How does a binder grip a surface where acidic and basic side chains lie mixed with aromatic rings and prolines? Charged groups need partners or water, while nonpolar surfaces favor being covered. That is the problem posed by this site on an SRPBCC family protein from Myxococcia.

The target sequence, possibly one domain of the protein, is: MGALSEFTTYAKATGSRLSDQPLLFETTRHLDVTQRELFNYVTDFDRASEWIWAAKKTWADDTKAQIPGQVGSVRMIQGAAGKPMRETVKEFEAPRLLAYSAHDAAFLGTCTDHLGVLACEPHPDGGTVVCWLAYGRLPRSAVKSWMGKKLFQVALGNGMKNLERKFPPR

The starting binder, a nanobody, is: QVQLQESGGGLVQAGGSLRLSCAGSGRTSDITYTAWFRQAPGKEREFVSSIYYRSGEIVYRDSVKGRFTIARDNAANAVYLQMNSLKPEDTAVYYCAARLNNEFDAYWGQGTQVTVSS

In silico complex, binder last:
């Protein structure tokens, strides 16, 4: 409880430093996988379509990066239709934390200024705890705000379920 | 572990062409991404072009689009950068970098010098 609480506080501190927007969604799992293996998988953008919800093709545009896939790299996430979502890596603290900010409004325009934090930490009992945070600004309309929040819950929740299929829960 | 060796650099006049090669050895079957970066004296290393093996996506920095072409030769375990219409601003040490499946670090070559004179 204390170690997990400190880990979540660390992830949220990073998110609050990188974003002025409220935290909209968070999800946490304890997976039967090493920290290094989990971090390698979630930061391998050639394979991100295996677990990111609704992604059909994924890659990175490294034109603003010093190291491939790290800070300055833009994650390109192509769904079934439309232009790819573009997310710039803002923090890359291997093997513990990835933070990224979206260029475009997410979820049919229901969220702007989105920042995501994906962090992982070894659990004392073995395996790895992963925490996924979503910050962003929702529309002023109550209906659209509710829809945006739900779409985030679906997107990150399903992504986390896909990770659980890859790396069983502990 | 993977080792990368660049070749094909040299001195060329503006408007000329060079073809760089990045040859891999070791765990080459695990490579999923290869890129070219370059670094001019006194400047930060900057991205030039990349190829993602699974998606097939190719990316170019804007200033080289239409002039440079990246291509992969899987049989030779090599990636090439064809550089046409070279300009003095393309003068730099060119490095190749590769990422392996399920690894977050990149492997780097030692670099090859490209010098474009006016």

Every structure and effect here comes from comparing computer predictions, and nothing is measured. Numbering runs sequentially along each chain, with no antibody scheme. Each trial edits the binder and is judged against the best design so far.

Q: What happens when valine 59 to leucine is tried in CDR2?

A: The edit is predicted to be damaging. Both side chains rest against the target's Asp61, so the extra bulk finds no new partner, though the contacts do not explain the loss. Valine stays.

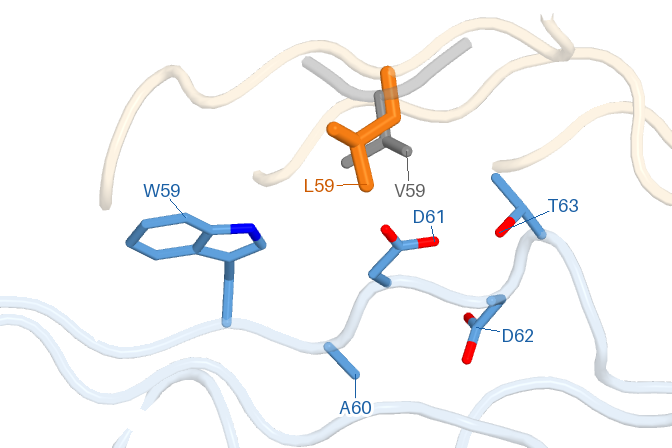
Valine 59 to leucine near target Asp61, with the old side chain gray, the new one orange and target residues blue. These views use one predicted model apiece and draw its polar contacts as dashes; the text goes by what most predictions agree on, which may be fewer bonds.

Q: How does arginine 54 to serine, also in CDR2, fare?

A: It is predicted to be tolerated, with no real change. Serine keeps the backbone hydrogen bond to target Asp46 and gives up a salt bridge with Glu50. It also removes a positive charge near the target's Arg47, so loss and relief may cancel. Arginine is retained.

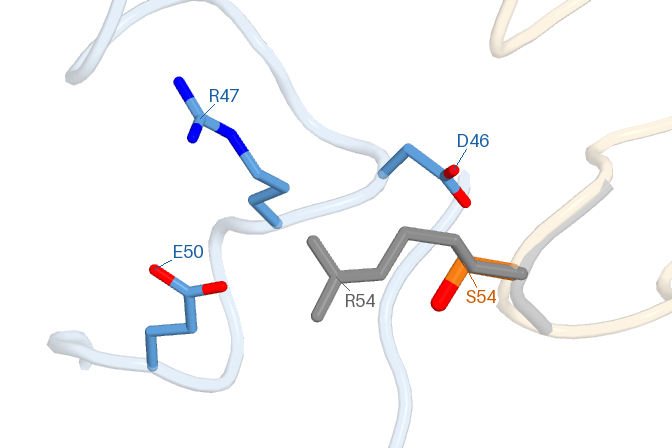
Arginine 54 to serine, with target Asp46, Arg47 and Glu50.

Q: What about serine 55 to arginine in CDR2, with aspartate 105 to phenylalanine in CDR3?

A: Together they are predicted to be damaging. Arg55 gains a salt bridge with target Asp46 and a hydrogen bond to Ser49, while Phe105 only grazes Arg36. The new positive charge lies against the target's Lys57, and binder Val59 loses Asp61, which may outweigh the gains. Neither edit is kept.

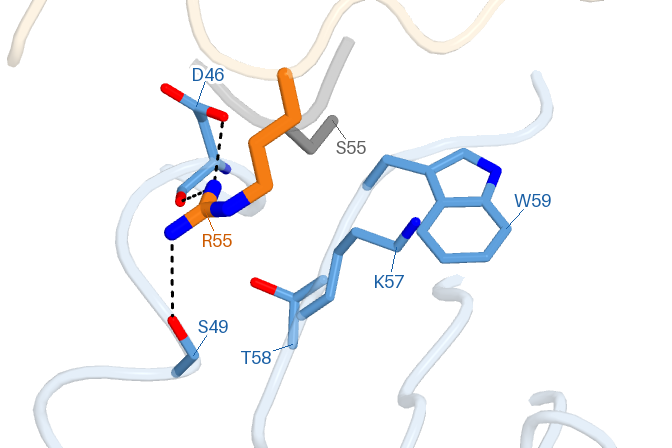
Serine 55 to arginine, with target Asp46, Ser49 and Lys57.

Q: What follows from arginine 99 to lysine and phenylalanine 104 to tyrosine, both in CDR3?

A: This pair is predicted to be advantageous. Lys99 still lies against target Pro68 but lacks arginine's hydrogen bond to the Thr43 backbone. Tyr104 keeps a ring against the target's Phe39, Asn40, Phe92 and Ala94, and trades a backbone hydrogen bond to Asn40 for a hydrogen bond to Arg36. A hydroxyl plausibly suits this nonpolar patch with its charged rim, although neither edit is isolated. Both are carried forward.

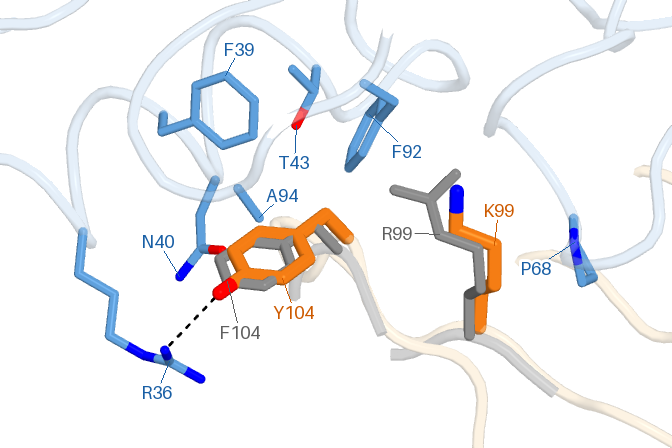
Phenylalanine 104 to tyrosine and arginine 99 to lysine, with target Arg36, Phe39, Pro68 and Phe92.

Q: Now what of arginine 54 to serine combined with tyrosine 104 to phenylalanine?

A: The combination is predicted to be damaging. Ser54 loses the salt bridge to target Glu50. Phe104 still covers the nonpolar patch and reaches Pro95, but cannot hydrogen-bond to Arg36. Serine alone was tolerated earlier, which points tentatively to the hydroxyl, though the background has since changed. Both edits are dropped.

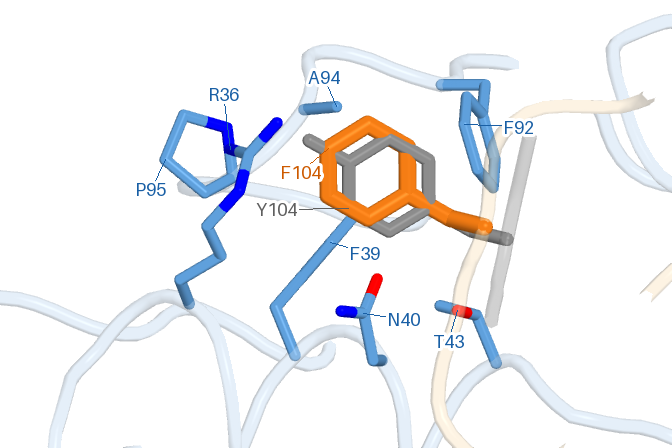
Tyrosine 104 to phenylalanine, with target Arg36, Phe39, Phe92 and Pro95.

Q: How does the binder respond to tyrosine 33 to valine in CDR1 and glutamate 103 to proline in CDR3?

A: The result is predicted to be severely damaging. Valine loses tyrosine's hydrogen bond to target Asp62 and hardly reaches Pro68. Position 103 has little contact either way, but proline restricts the backbone and may reshape the loop: binder Asn101, Asn102 and Tyr104 lose contacts with Arg47, Asp44 and Phe92 respectively. Neither edit stays.

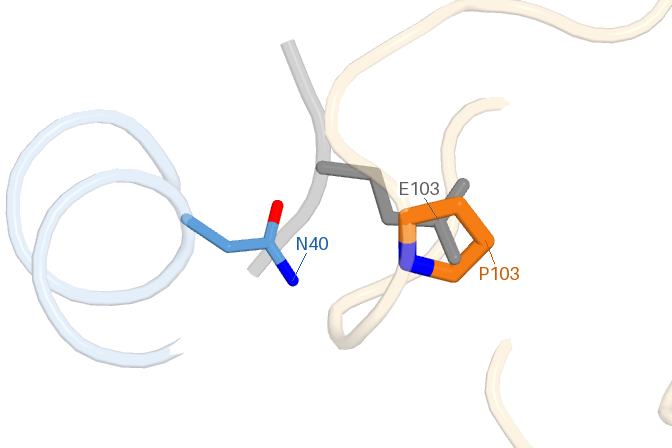
Glutamate 103 to proline near target Asn40, with the old binder laid onto the new pose.

Q: What do valine 59 to glutamine and tyrosine 104 to alanine do?

A: They are predicted to be strongly damaging. Gln59 meets target Asp61 much as valine does. Ala104 remains near Phe39 and Phe92 but loses Arg36 and Ala94, and a methyl group probably covers too little of this patch. The pair is discarded.

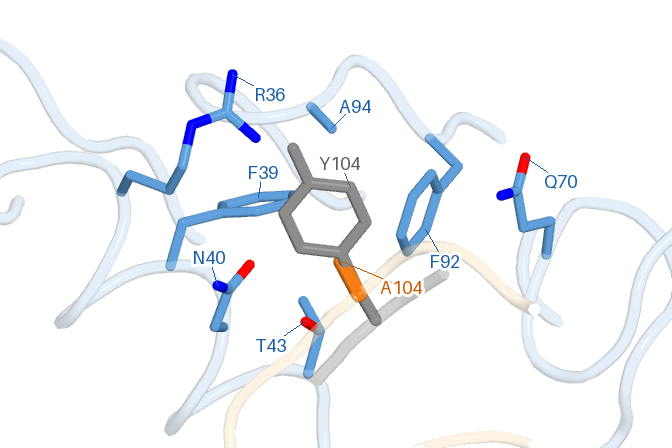
Tyrosine 104 to alanine, with target Arg36, Phe39, Phe92 and Ala94.

Q: And glutamate 57 to asparagine in CDR2, with tyrosine 104 to phenylalanine?

A: This trial is predicted to be damaging. Neutral Asn57 swaps the salt bridge with target Lys57 for a hydrogen bond and no longer leans on Trp59. Phe104 again gives up the hydrogen bond to Arg36. Either loss could contribute, and the best design so far stands.

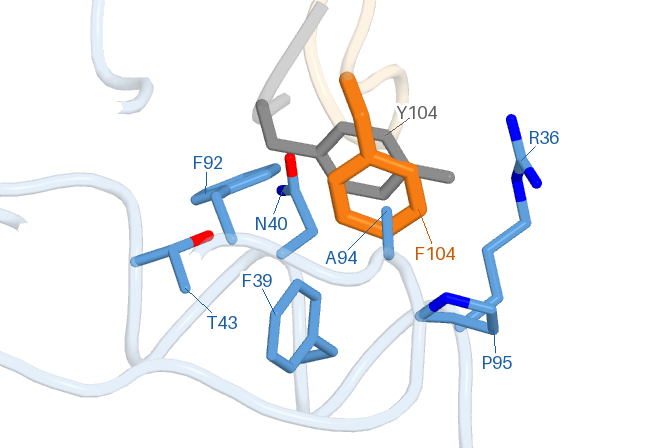
Tyrosine 104 to phenylalanine, shown with target Arg36, Asn40, Phe92 and Ala94.

Q: What comes of asparagine 101 to serine and glutamate 103 to aspartate in CDR3?

A: These edits are predicted to be advantageous. Ser101 gives up a hydrogen bond to target Arg47. Glu103 only brushes Asn40 and Asp44, whereas the shorter Asp103 forms a salt bridge with Arg36, and binder Tyr104 now reaches Pro95. The new charge pair is a plausible cause, but the edits are not separated. Both join the best design so far.

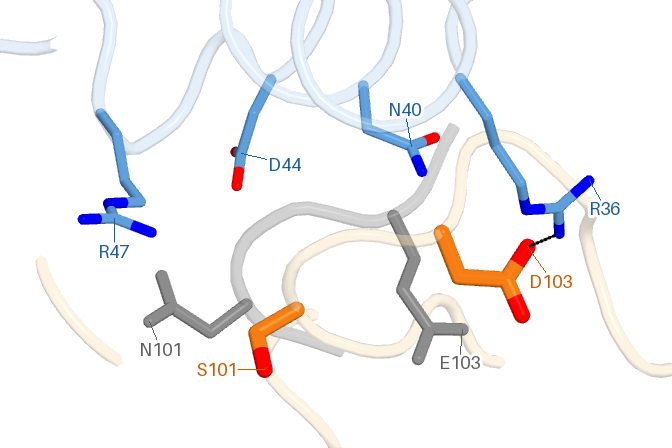
Asparagine 101 to serine and glutamate 103 to aspartate, with target Arg36, Asn40, Asp44 and Arg47.

Q: On this background, how do tyrosine 104 to phenylalanine and aspartate 105 to isoleucine fare?

A: They are predicted to be tolerated, leaving things about level. Phe104 keeps most of the ring's contacts but loses target Pro95 and the hydrogen bond to Arg36. Ile105 has no lasting contact, and aspartate had little. Perhaps the hydroxyl matters less once binder Asp103 engages Arg36. Neither edit is adopted.

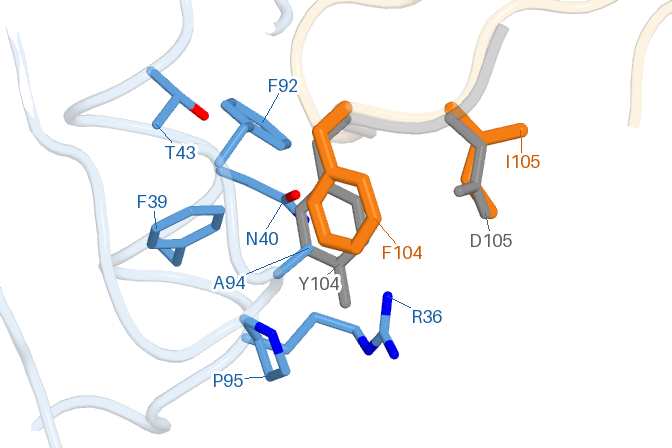
Tyrosine 104 to phenylalanine and aspartate 105 to isoleucine, with target Arg36, Phe39, Phe92 and Pro95.

Q: What is the effect of tyrosine 33 to valine with valine 59 to alanine?

A: It is predicted to be damaging. Val33 loses hold of target Asp62 and Pro68, and Ala59 only skims Asp61 and Thr63. Binder Tyr52 picks up a hydrogen bond to Asp62, apparently too little to make up for the smaller side chains. Both edits are set aside.

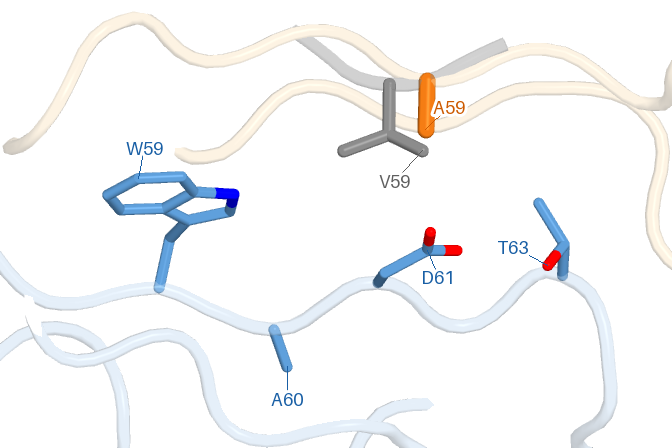
Valine 59 to alanine, with target Asp61 and Thr63.

Q: What about aspartate 103 to glycine and tyrosine 104 to lysine?

A: The pair is predicted to be severely damaging. Glycine removes the salt bridge to target Arg36, and lysine keeps only a glancing contact with Asn40. A positive charge seems ill suited to a nonpolar patch bordered by arginine. Neither edit is kept.

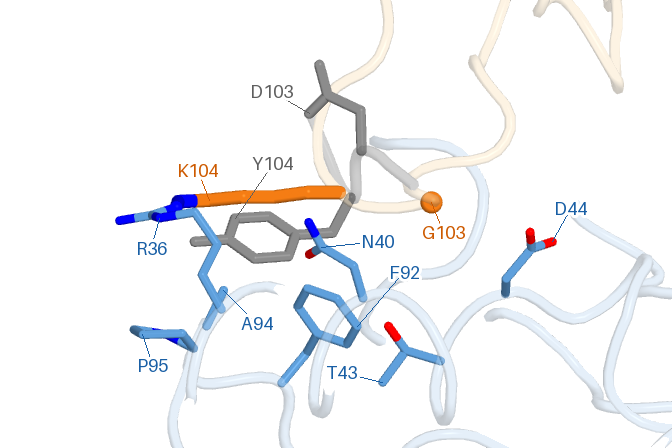
Tyrosine 104 to lysine and aspartate 103 to glycine, with target Arg36, Asn40 and Phe92.

Q: How do the CDR3 edits asparagine 102 to serine and tyrosine 104 to glutamate turn out?

A: They are predicted to be strongly damaging. Ser102 preserves the backbone hydrogen bond to target Asn40. Glu104 forms a salt bridge with Arg36 but abandons Phe39, Phe92 and Pro95, suggesting that charge pairing cannot replace the ring. Both are dropped.

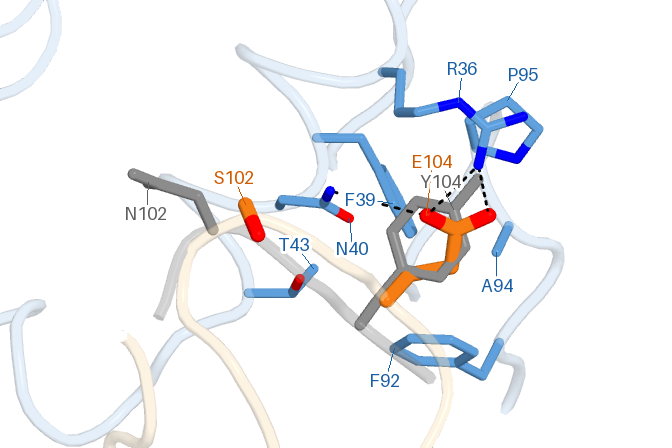
Tyrosine 104 to glutamate and asparagine 102 to serine, with target Arg36, Phe39, Asn40 and Phe92.

Q: What happens with tyrosine 104 to proline and aspartate 105 to leucine?

A: This trial is predicted to be damaging. Pro104 touches target Asn40 and Phe92 but loses the rest of the patch and tyrosine's hydrogen bonds. Leu105 finds no stable partner. Proline's small ring probably offers only partial cover, and the design stays as it was.

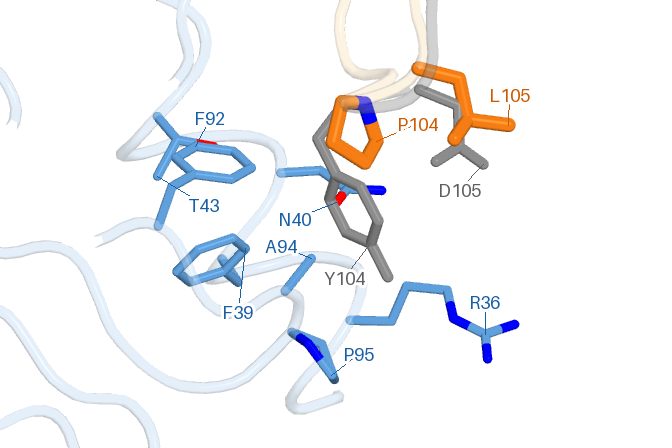
Tyrosine 104 to proline and aspartate 105 to leucine, with target Arg36, Asn40 and Phe92.

Q: What of tyrosine 52 to lysine in CDR2, with asparagine 102 to serine?

A: Together they are predicted to be severely damaging. Tyr52 lies against target Asp46, Trp59 and Ala60. Lysine gains a salt bridge with Asp46 and a hydrogen bond to the Ala60 backbone, but leaves Trp59. Ser102 again keeps its backbone bond, so the missing ring is the likelier cause, though unproven. Neither edit stays.

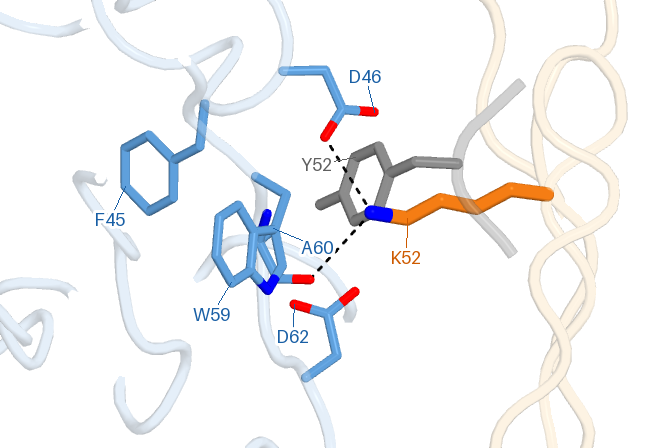
Tyrosine 52 to lysine, with target Asp46, Trp59 and Ala60.

Q: How does tyrosine 52 to histidine fare?

A: It is predicted to be advantageous. Histidine keeps a ring against target Asp46, Trp59 and Ala60 while hydrogen-bonding to Asp46 and the Ala60 backbone. Binder Tyr33 gains contact with Asp46, Ala60 and Asp62, although Arg54 and Val59 lose contact with Asp46 and Asp61 respectively. A compact polar ring seems to satisfy both the acid and the tryptophan. The edit is carried forward.

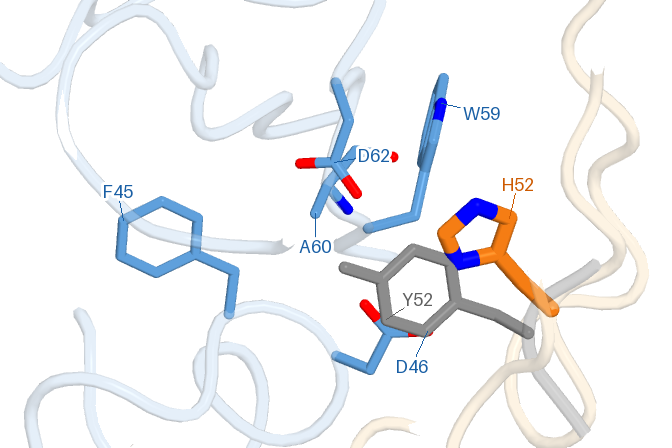
Tyrosine 52 to histidine, with target Asp46, Trp59 and Ala60.

Q: What do threonine 32 to glutamate in CDR1 and serine 55 to threonine do?

A: They are predicted to be tolerated, with no clear shift. Thr32 scarcely meets the target, while Glu32 reaches Arg47 but approaches the like-charged Asp44, effects that may offset each other. Thr55 rests against target Lys57 as serine does. Neither edit is adopted.

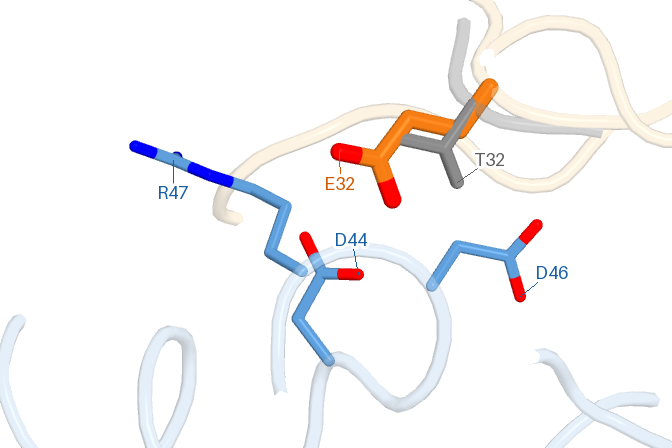
Threonine 32 to glutamate, with target Asp44, Asp46 and Arg47.

The best design overall carries tyrosine 52 to histidine, arginine 99 to lysine, asparagine 101 to serine, glutamate 103 to aspartate and phenylalanine 104 to tyrosine. It is predicted to be far better than the start, with a confidently modelled interface.

Its sequence is: QVQLQESGGGLVQAGGSLRLSCAGSGRTSDITYTAWFRQAPGKEREFVSSIHYRSGEIVYRDSVKGRFTIARDNAANAVYLQMNSLKPEDTAVYYCAAKLSNDYDAYWGQGTQVTVSS

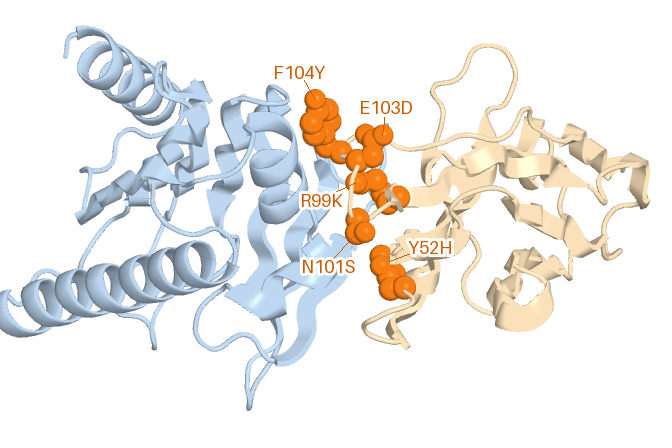
The whole final complex, with the target pale blue, the binder pale orange and side chains that differ from the start as orange spheres.

The predictions favor an aromatic ring at binder position 104, covering the target's Phe39, Phe92, Ala94 and Pro95. Tyrosine also hydrogen-bonds to Arg36, though phenylalanine can be tolerated with Asp103 pairing with that arginine. At position 52 they favor histidine, a polar ring between target Asp46 and Trp59.

The favored design also keeps Tyr33 against target Asp62 and Pro68, Glu57 paired with target Lys57, and valine at 59. Binder Phe37, Lys99, Ala106 and Trp108 surround target Pro68, while Glu44, Arg45 and Phe47 meet the same target loop, though of these only position 99 is varied. Positions 32, 54 and 105 appear more forgiving.

Most edits come in pairs, so individual blame is uncertain, but the predictions disfavor small or charged side chains at 104, lysine at 52, valine at 33, arginine at 55, and proline or glycine at 103. On this target, they favor salt bridges that leave the aromatic contacts intact.